The target is an acetyltransferase (GNAT) family protein.

Target sequence: MTSEGFDWSDAPPSPEAYVALRAAAGLGPRTLEAARRALPAGLCTVTVHHGERLVAMGRVVGDGGCFVQIVDVAVEPACQGDGLGRAVVNRLIDWIETNLPACCHVSLVSSERAEPLYARVGFERCLGMDRYAGAARLSPVLE

Starting minibinder sequence: SDNLSVEELKKEGLRLKEAMKQLYNENKDKLESARQYNEYTLEEQLEFIFSQFMEAYNLDDEKELREIVKVMELALGLMKRAAQ

A model of the two together, with the target as the first chain:
């Protein structure tokens, strides 16, 4: 664990940094257009920078009352294993518990690798179903 | 940098695309195994980014070119760190 050079903020990242971090972390791809729409619309954003470089983030999205979702929990590969993912999630949970009604349902879609991270803060498996708006799997728009 | 012309952005994007492809090919197994998630391979992620770049390139869309070239620049940096 190191605190040197890590700057924590609640400001959203630039769309460019967001898209790059998702790609590096292995999350599903997002276009810049999607990022431009998404980033201002979140309820809570946590970003971690080393200098000017975005190294980790997480977000809470939703209606702010009845249903919210944790999304975009990402750590750059070079910094994985440093506890940043856990620290980001803890910050998001703190925000949720402080700012949302107790009845608000909080959900997420976890990878198998990340499941212990979320279980530590009280998440349990449930039956979920998902799809993309336009297709079952994303593909490049150009051939 | 921020004052690059459309033609300069196109050249820089092509340079970044080749640099990213070369780094990926030289470090494929390490880069693919280092990632927190594996729903999409890094190769698929790069193809998605390159597709957006080529679309902006073909349309001479200066605003989109500037932003996607920035994505490519940032992604290359993250890849280099992960490959070390």

All the structures and binding effects described here are computed predictions, and none has been measured.

## Variant 1: L59A

What does L59A, in the binder's second helix, do to binding?

Prediction: The variant binds more tightly and becomes the parent sequence. Neither leucine nor alanine makes a lasting contact with the target here, so the contacts do not explain the gain. The smaller side chain may act indirectly, through how the binder's helices sit together.

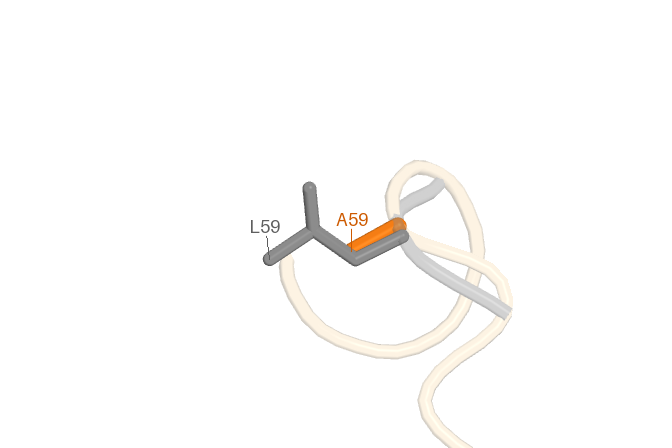
Binder replacement L59A, with the old side chain gray and the new one orange; target residues, blue in these close-ups, are too distant to appear. Each close-up shows one of several predicted models, with close polar atoms joined by dashes; the text follows the consensus of the predictions, so the two can differ.

## Variant 2: R81M

How does R81M, in the binder's third helix, compare with the parent sequence?

Prediction: Binding is greatly reduced, and R81 stays. Arginine forms a salt bridge with target E76 and lies against target R53 and A78. Methionine retains only the R53 contact. Losing the salt bridge probably outweighs any relief from having two positive charges side by side.

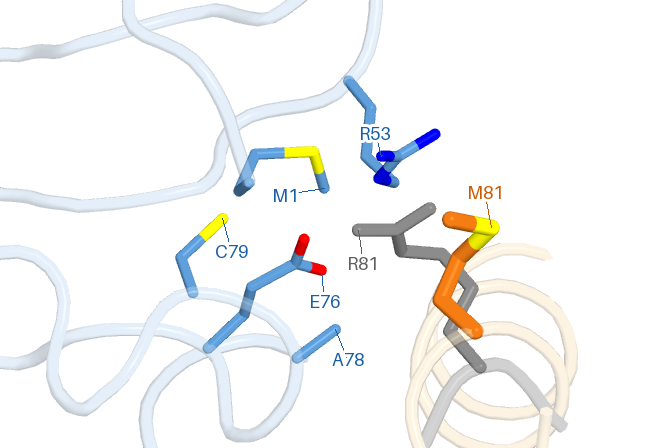
R81M with target R53, E76 and A78.

## Variant 3: Y40L

What follows from Y40L, in the binder loop before the second helix?

Prediction: This variant binds far more weakly and is set aside. Tyrosine rests against target G28, P29, R137 and L138 and hydrogen-bonds to the L138 backbone, whereas leucine reaches only P29. Binder E44 also loses its salt bridge with target R137, and binder E39 shifts from R137 toward target G26 through G28. The long, polar-tipped ring appears to tie these two target loops to the binder.

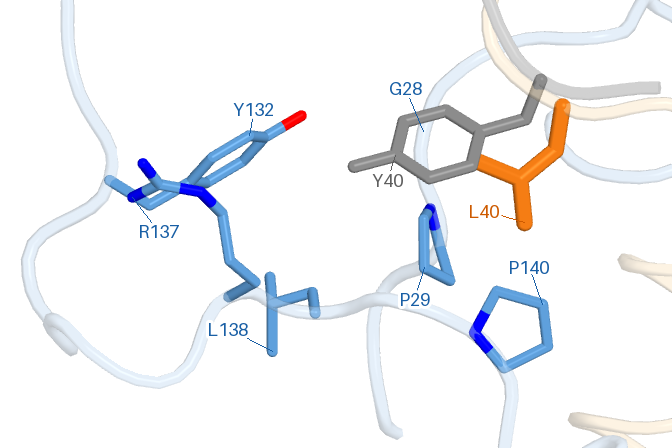
Y40L with target G28, P29, R137 and L138.

## Variant 4: E39I

What is the effect of E39I, in the same binder loop?

Prediction: The replacement impairs binding, so E39 is retained. The backbone hydrogen bond to target R137 survives, isoleucine adds contact with target L27, and binder F48 gains contact with target R30. These contacts leave the decline unexplained, but they show that extra contact need not help.

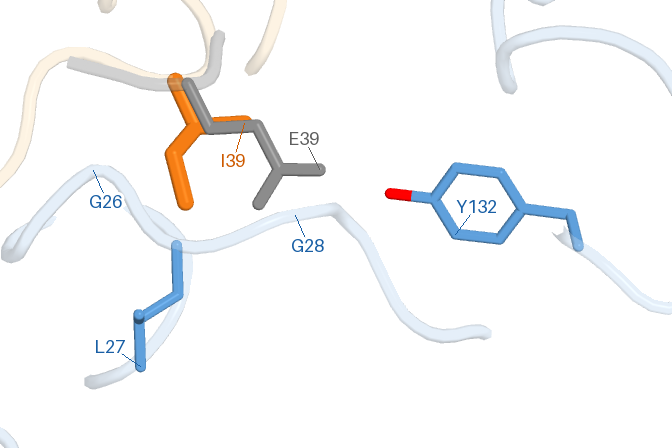
E39I with target G26, L27, G28 and Y132.

## Variant 5: R81K

How does the binder fare with R81K, which keeps the positive charge?

Prediction: It binds more weakly, and the parent sequence stands. Lysine remains beside the like-charged target R53 but loses the E76 salt bridge and the A78 contact. Binder S51 gains a hydrogen bond to the target P140 backbone. Charge alone seems insufficient at position 81, where pairing with E76 may need arginine's reach and broad guanidinium group.

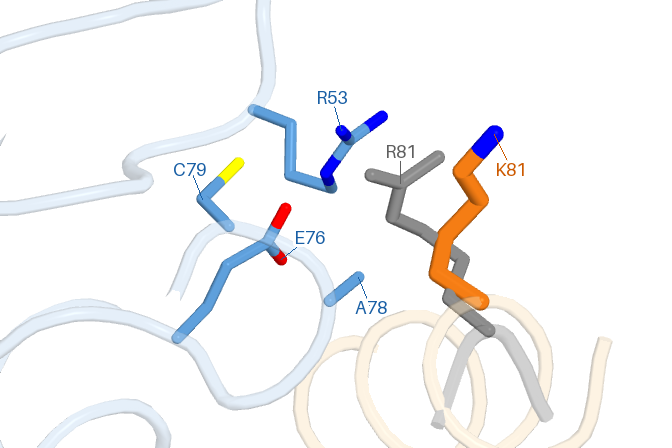
R81K with target R53, E76 and A78.

## Variant 6: K70N

Does K70N, in the binder's third helix, alter binding?

Prediction: Binding is essentially unchanged, and K70 stays. Both side chains touch target E16, while the variant adds a hydrogen bond from binder Q52 to the target L32 backbone. Lysine makes no salt bridge with E16, which may be why its charge is dispensable.

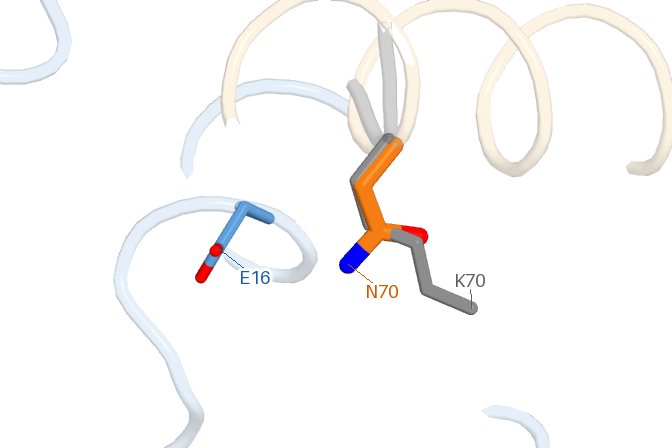
K70N with target E16.

## Variant 7: Y37F

What happens when Y37F removes a hydroxyl from the binder loop?

Prediction: Binding is reduced, so tyrosine is kept. Phenylalanine preserves the backbone hydrogen bond with target A25 and the contacts with A25, G26, L27 and S111. It touches target V73 but cannot donate tyrosine's hydrogen bond to that residue's backbone. This loss is the likely cost, even though binder S51 gains a bond to the target P140 backbone.

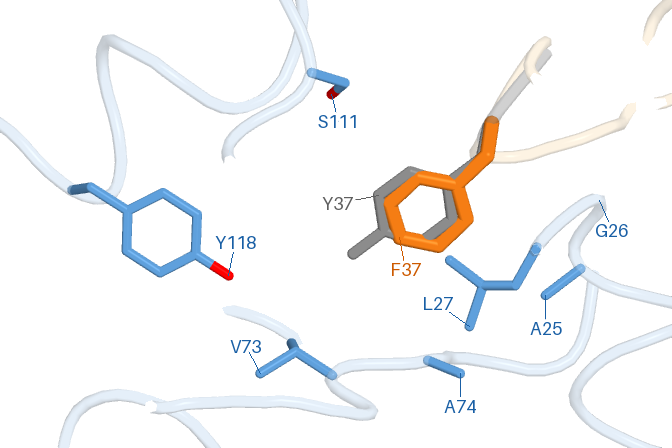
Y37F with target A25, G26, L27, V73 and S111.

## Variant 8: Q36M

How does Q36M, at the neighboring binder position, perform?

Prediction: It binds about as tightly as the parent sequence, which is retained. Methionine gives up glutamine's hydrogen bonds with the target A25 and V75 backbones and its packing against target Q80, keeping only a backbone bond to Q80. Meanwhile, binder R35 gains a hydrogen bond to target A24, and binder E39 gains bonds to target G26 and G28. These may offset the losses.

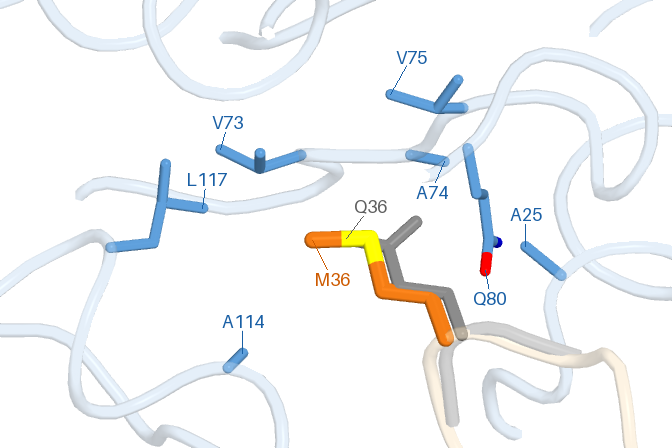
Q36M with target A25, V75 and Q80.

## Variant 9: Y37I

What does Y37I, a branched side chain in place of the binder's ring, do?

Prediction: The variant is inferior by the score and is dropped. Isoleucine touches only target G26 and L27, losing the contacts with A25 and S111 and the hydrogen bonds to A25 and V73. Binder Q36 also loses its bonds to target A25 and V75. Both replacements at position 37 lack the V73 hydrogen bond, suggesting that the site favors a hydroxyl held out on a ring.

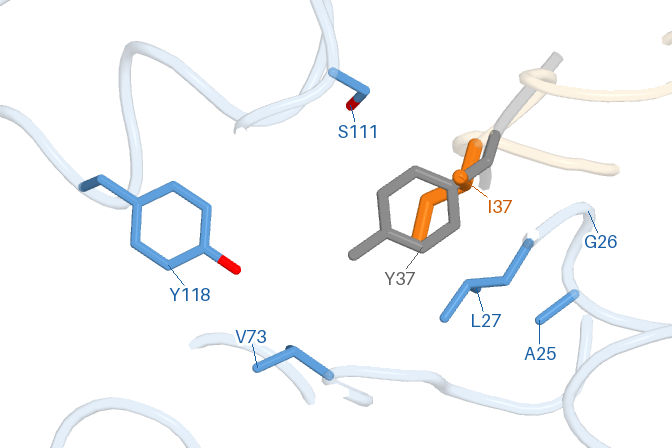
Y37I with target A25, G26, L27, V73 and S111.

## Variant 10: E39L

How does E39L affect the binder?

Prediction: It binds more weakly, and glutamate stays. The backbone hydrogen bond to target R137 persists, so the contacts again offer no explanation. Since both isoleucine and leucine fall short, this loop position may prefer a charged or polar side chain.

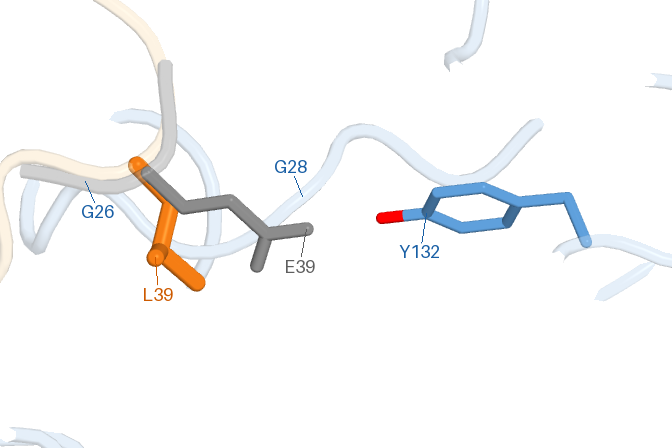
E39L with target G26, G28 and Y132.

## Variant 11: F48N

What comes of F48N, in the binder's second helix?

Prediction: The replacement impairs binding and is not kept. Phenylalanine covers target P29 and T31, but asparagine touches only P29. Binder Y40 loses contact with target L138 and binder E44 loses its salt bridge with target R137, although binder R35 gains contact with target G26. A small polar side chain probably covers this surface too poorly to support its neighbors.

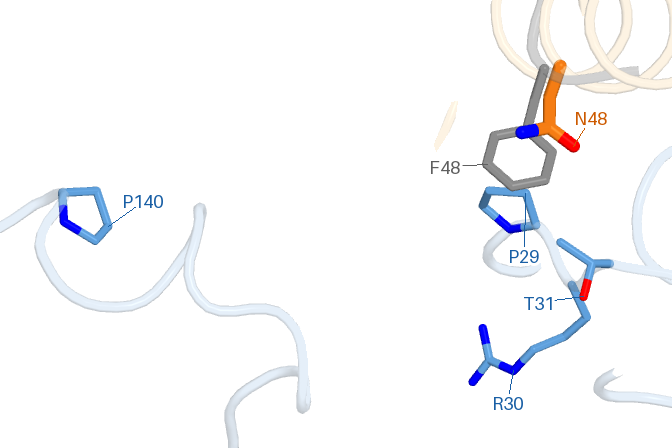
F48N with target P29, R30, T31 and P140.

## Variant 12: L78M

What is the effect of L78M, in the binder's third helix?

Prediction: Binding is improved, and this variant, carrying L59A/L78M, becomes the parent sequence. Methionine keeps leucine's contacts with target A20, A24 and E76 and also reaches L21. Binder E39 gains hydrogen bonds to the target G26 and G28 backbones as well. The longer, flexible side chain plausibly fits the nonpolar face of this target helix better.

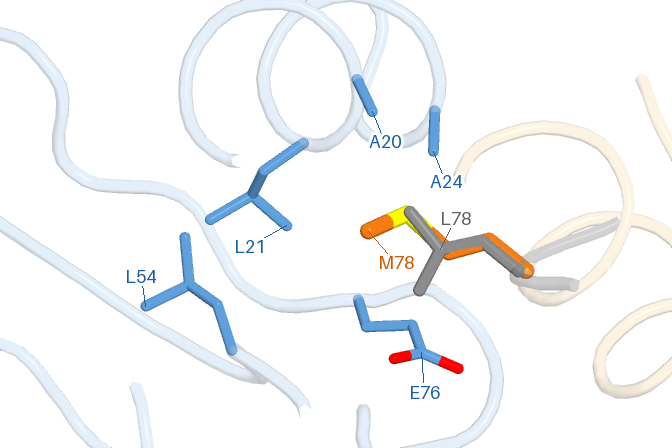
L78M with target A20, L21, A24 and E76.

## Variant 13: E67D

Does shortening an acidic side chain in the binder's third helix, E67D, matter?

Prediction: Binding stays about the same, and E67 remains. Either acid forms a salt bridge with target R36 while lying against the like-charged target E16. Binder S51 merely trades a hydrogen bond to target V141 for one to P140. With the salt bridge intact, length seems to matter little.

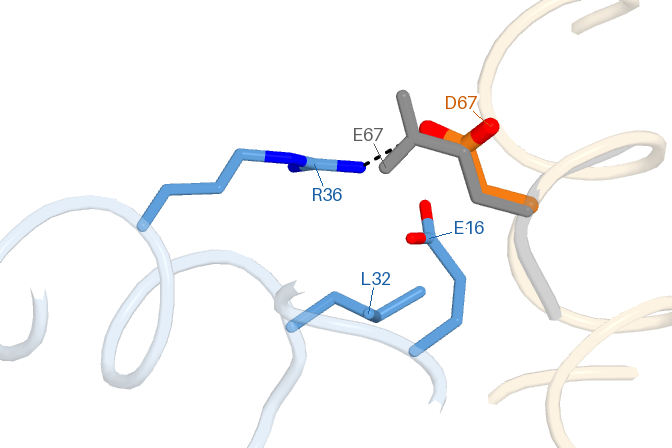
E67D with target E16, L32 and R36.

## Variant 14: Q52I

How does Q52I, in the binder's second helix, compare?

Prediction: The variant binds more weakly, so glutamine is kept. Q52 rests against target T31, whereas isoleucine has no consistent contact with the target. The shorter, branched side chain probably cannot reach this loop, and it has no amide for hydrogen bonding.

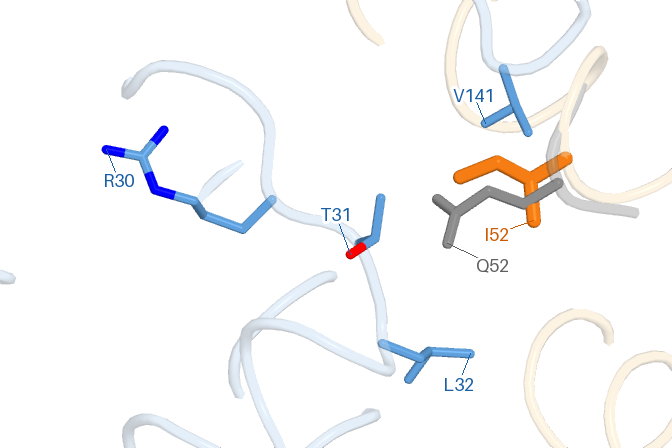
Q52I with target R30, T31 and L32.

## Variant 15: R81A

What happens when R81A trims the binder's arginine to a methyl group?

Prediction: Binding is reduced, and R81 is retained. Alanine only grazes target E76 and A78, with no salt bridge and no contact with R53. Every replacement here loses the E76 salt bridge, making that the likely shared cause. The contacts do not explain why methionine costs the most.

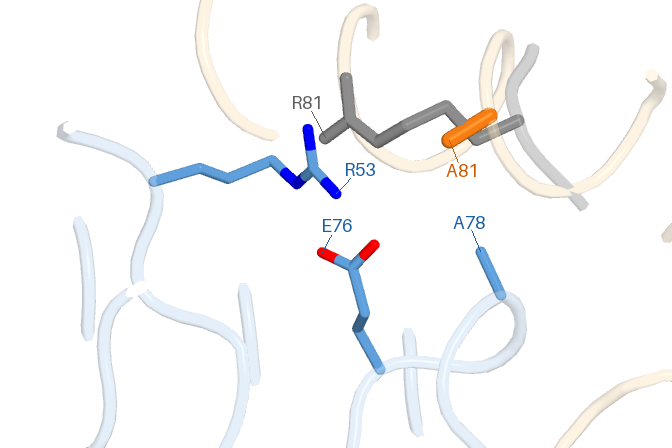
R81A with target R53, E76 and A78.

## Variant 16: Q45E

What does adding a negative charge to the binder's second helix, with Q45E, do?

Prediction: The variant is superior by the score and becomes the parent sequence. Glutamine touches target A23 and hydrogen-bonds to the L27 backbone. Glutamate keeps A23, adds contact with G28 and P29, and bonds to the G28 backbone instead. A carboxylate is a strong acceptor for a backbone NH, which may explain the gain. It comes despite binder Y37 losing its packing against target A25 and binder E39 losing its bonds to target G26 and G28.

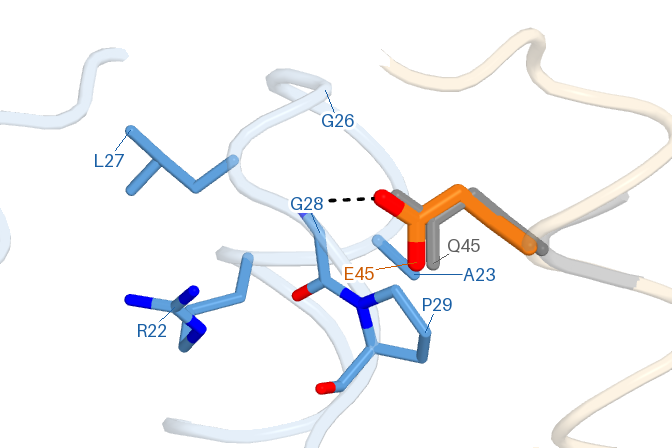
Q45E with target A23, L27, G28 and P29.

## Variant 17: F48M

How does the binder respond to F48M?

Prediction: Binding is effectively unchanged, and F48 stays. Methionine keeps the contacts with target P29, S139 and P140 but loses R30 and T31. Set beside the asparagine result, this suggests that nonpolar bulk matters more here than an aromatic ring.

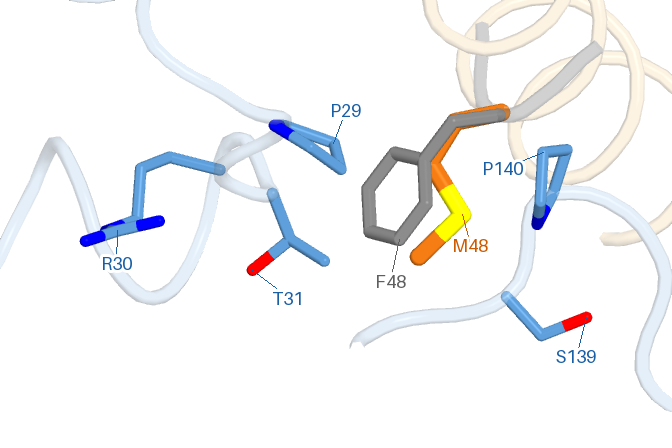
F48M with target P29, R30, T31, S139 and P140.

## What this target favors

The best design carries Q45E/L59A/L78M. It is predicted to bind far more tightly than the starting design, and its interface is modelled with confidence.

Final sequence: SDNLSVEELKKEGLRLKEAMKQLYNENKDKLESARQYNEYTLEEELEFIFSQFMEAYNADDEKELREIVKVMELALGMMKRAAQ

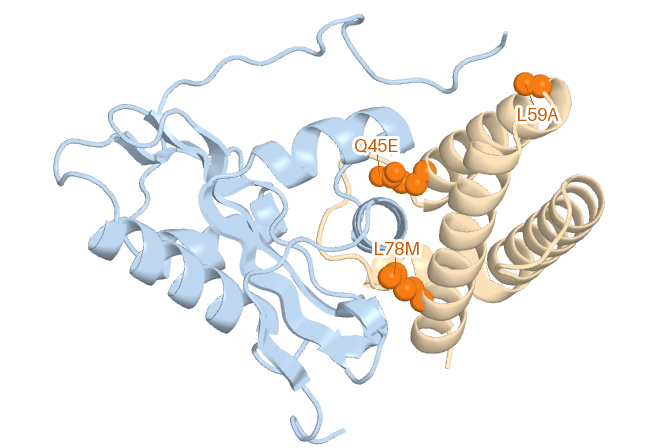
The final complex, with the target pale blue, the binder pale orange and the side chains that differ from the start as orange spheres.

In the binder loop, the predictions favor tyrosines that both pack and hydrogen-bond to target backbone: Y37 to V73, and Y40 to L138. In the second helix they favor E45 against target G28, a large nonpolar side chain at 48 against target P29 and P140, and glutamine at 52 beside target T31. In the third helix they favor M78 against target A20, L21 and A24, and R81 paired with target E76. Away from the interface, alanine is preferred to leucine at binder position 59.

Binder positions 36, 67 and 70 tolerate the replacements tried, with position 67 keeping an acid for target R36. The predictions argue most strongly against leucine at binder position 40 and methionine at 81. They also disfavor lysine or alanine at 81, phenylalanine or isoleucine at 37, a small polar side chain at 48, and branched hydrophobic side chains at 39 or 52.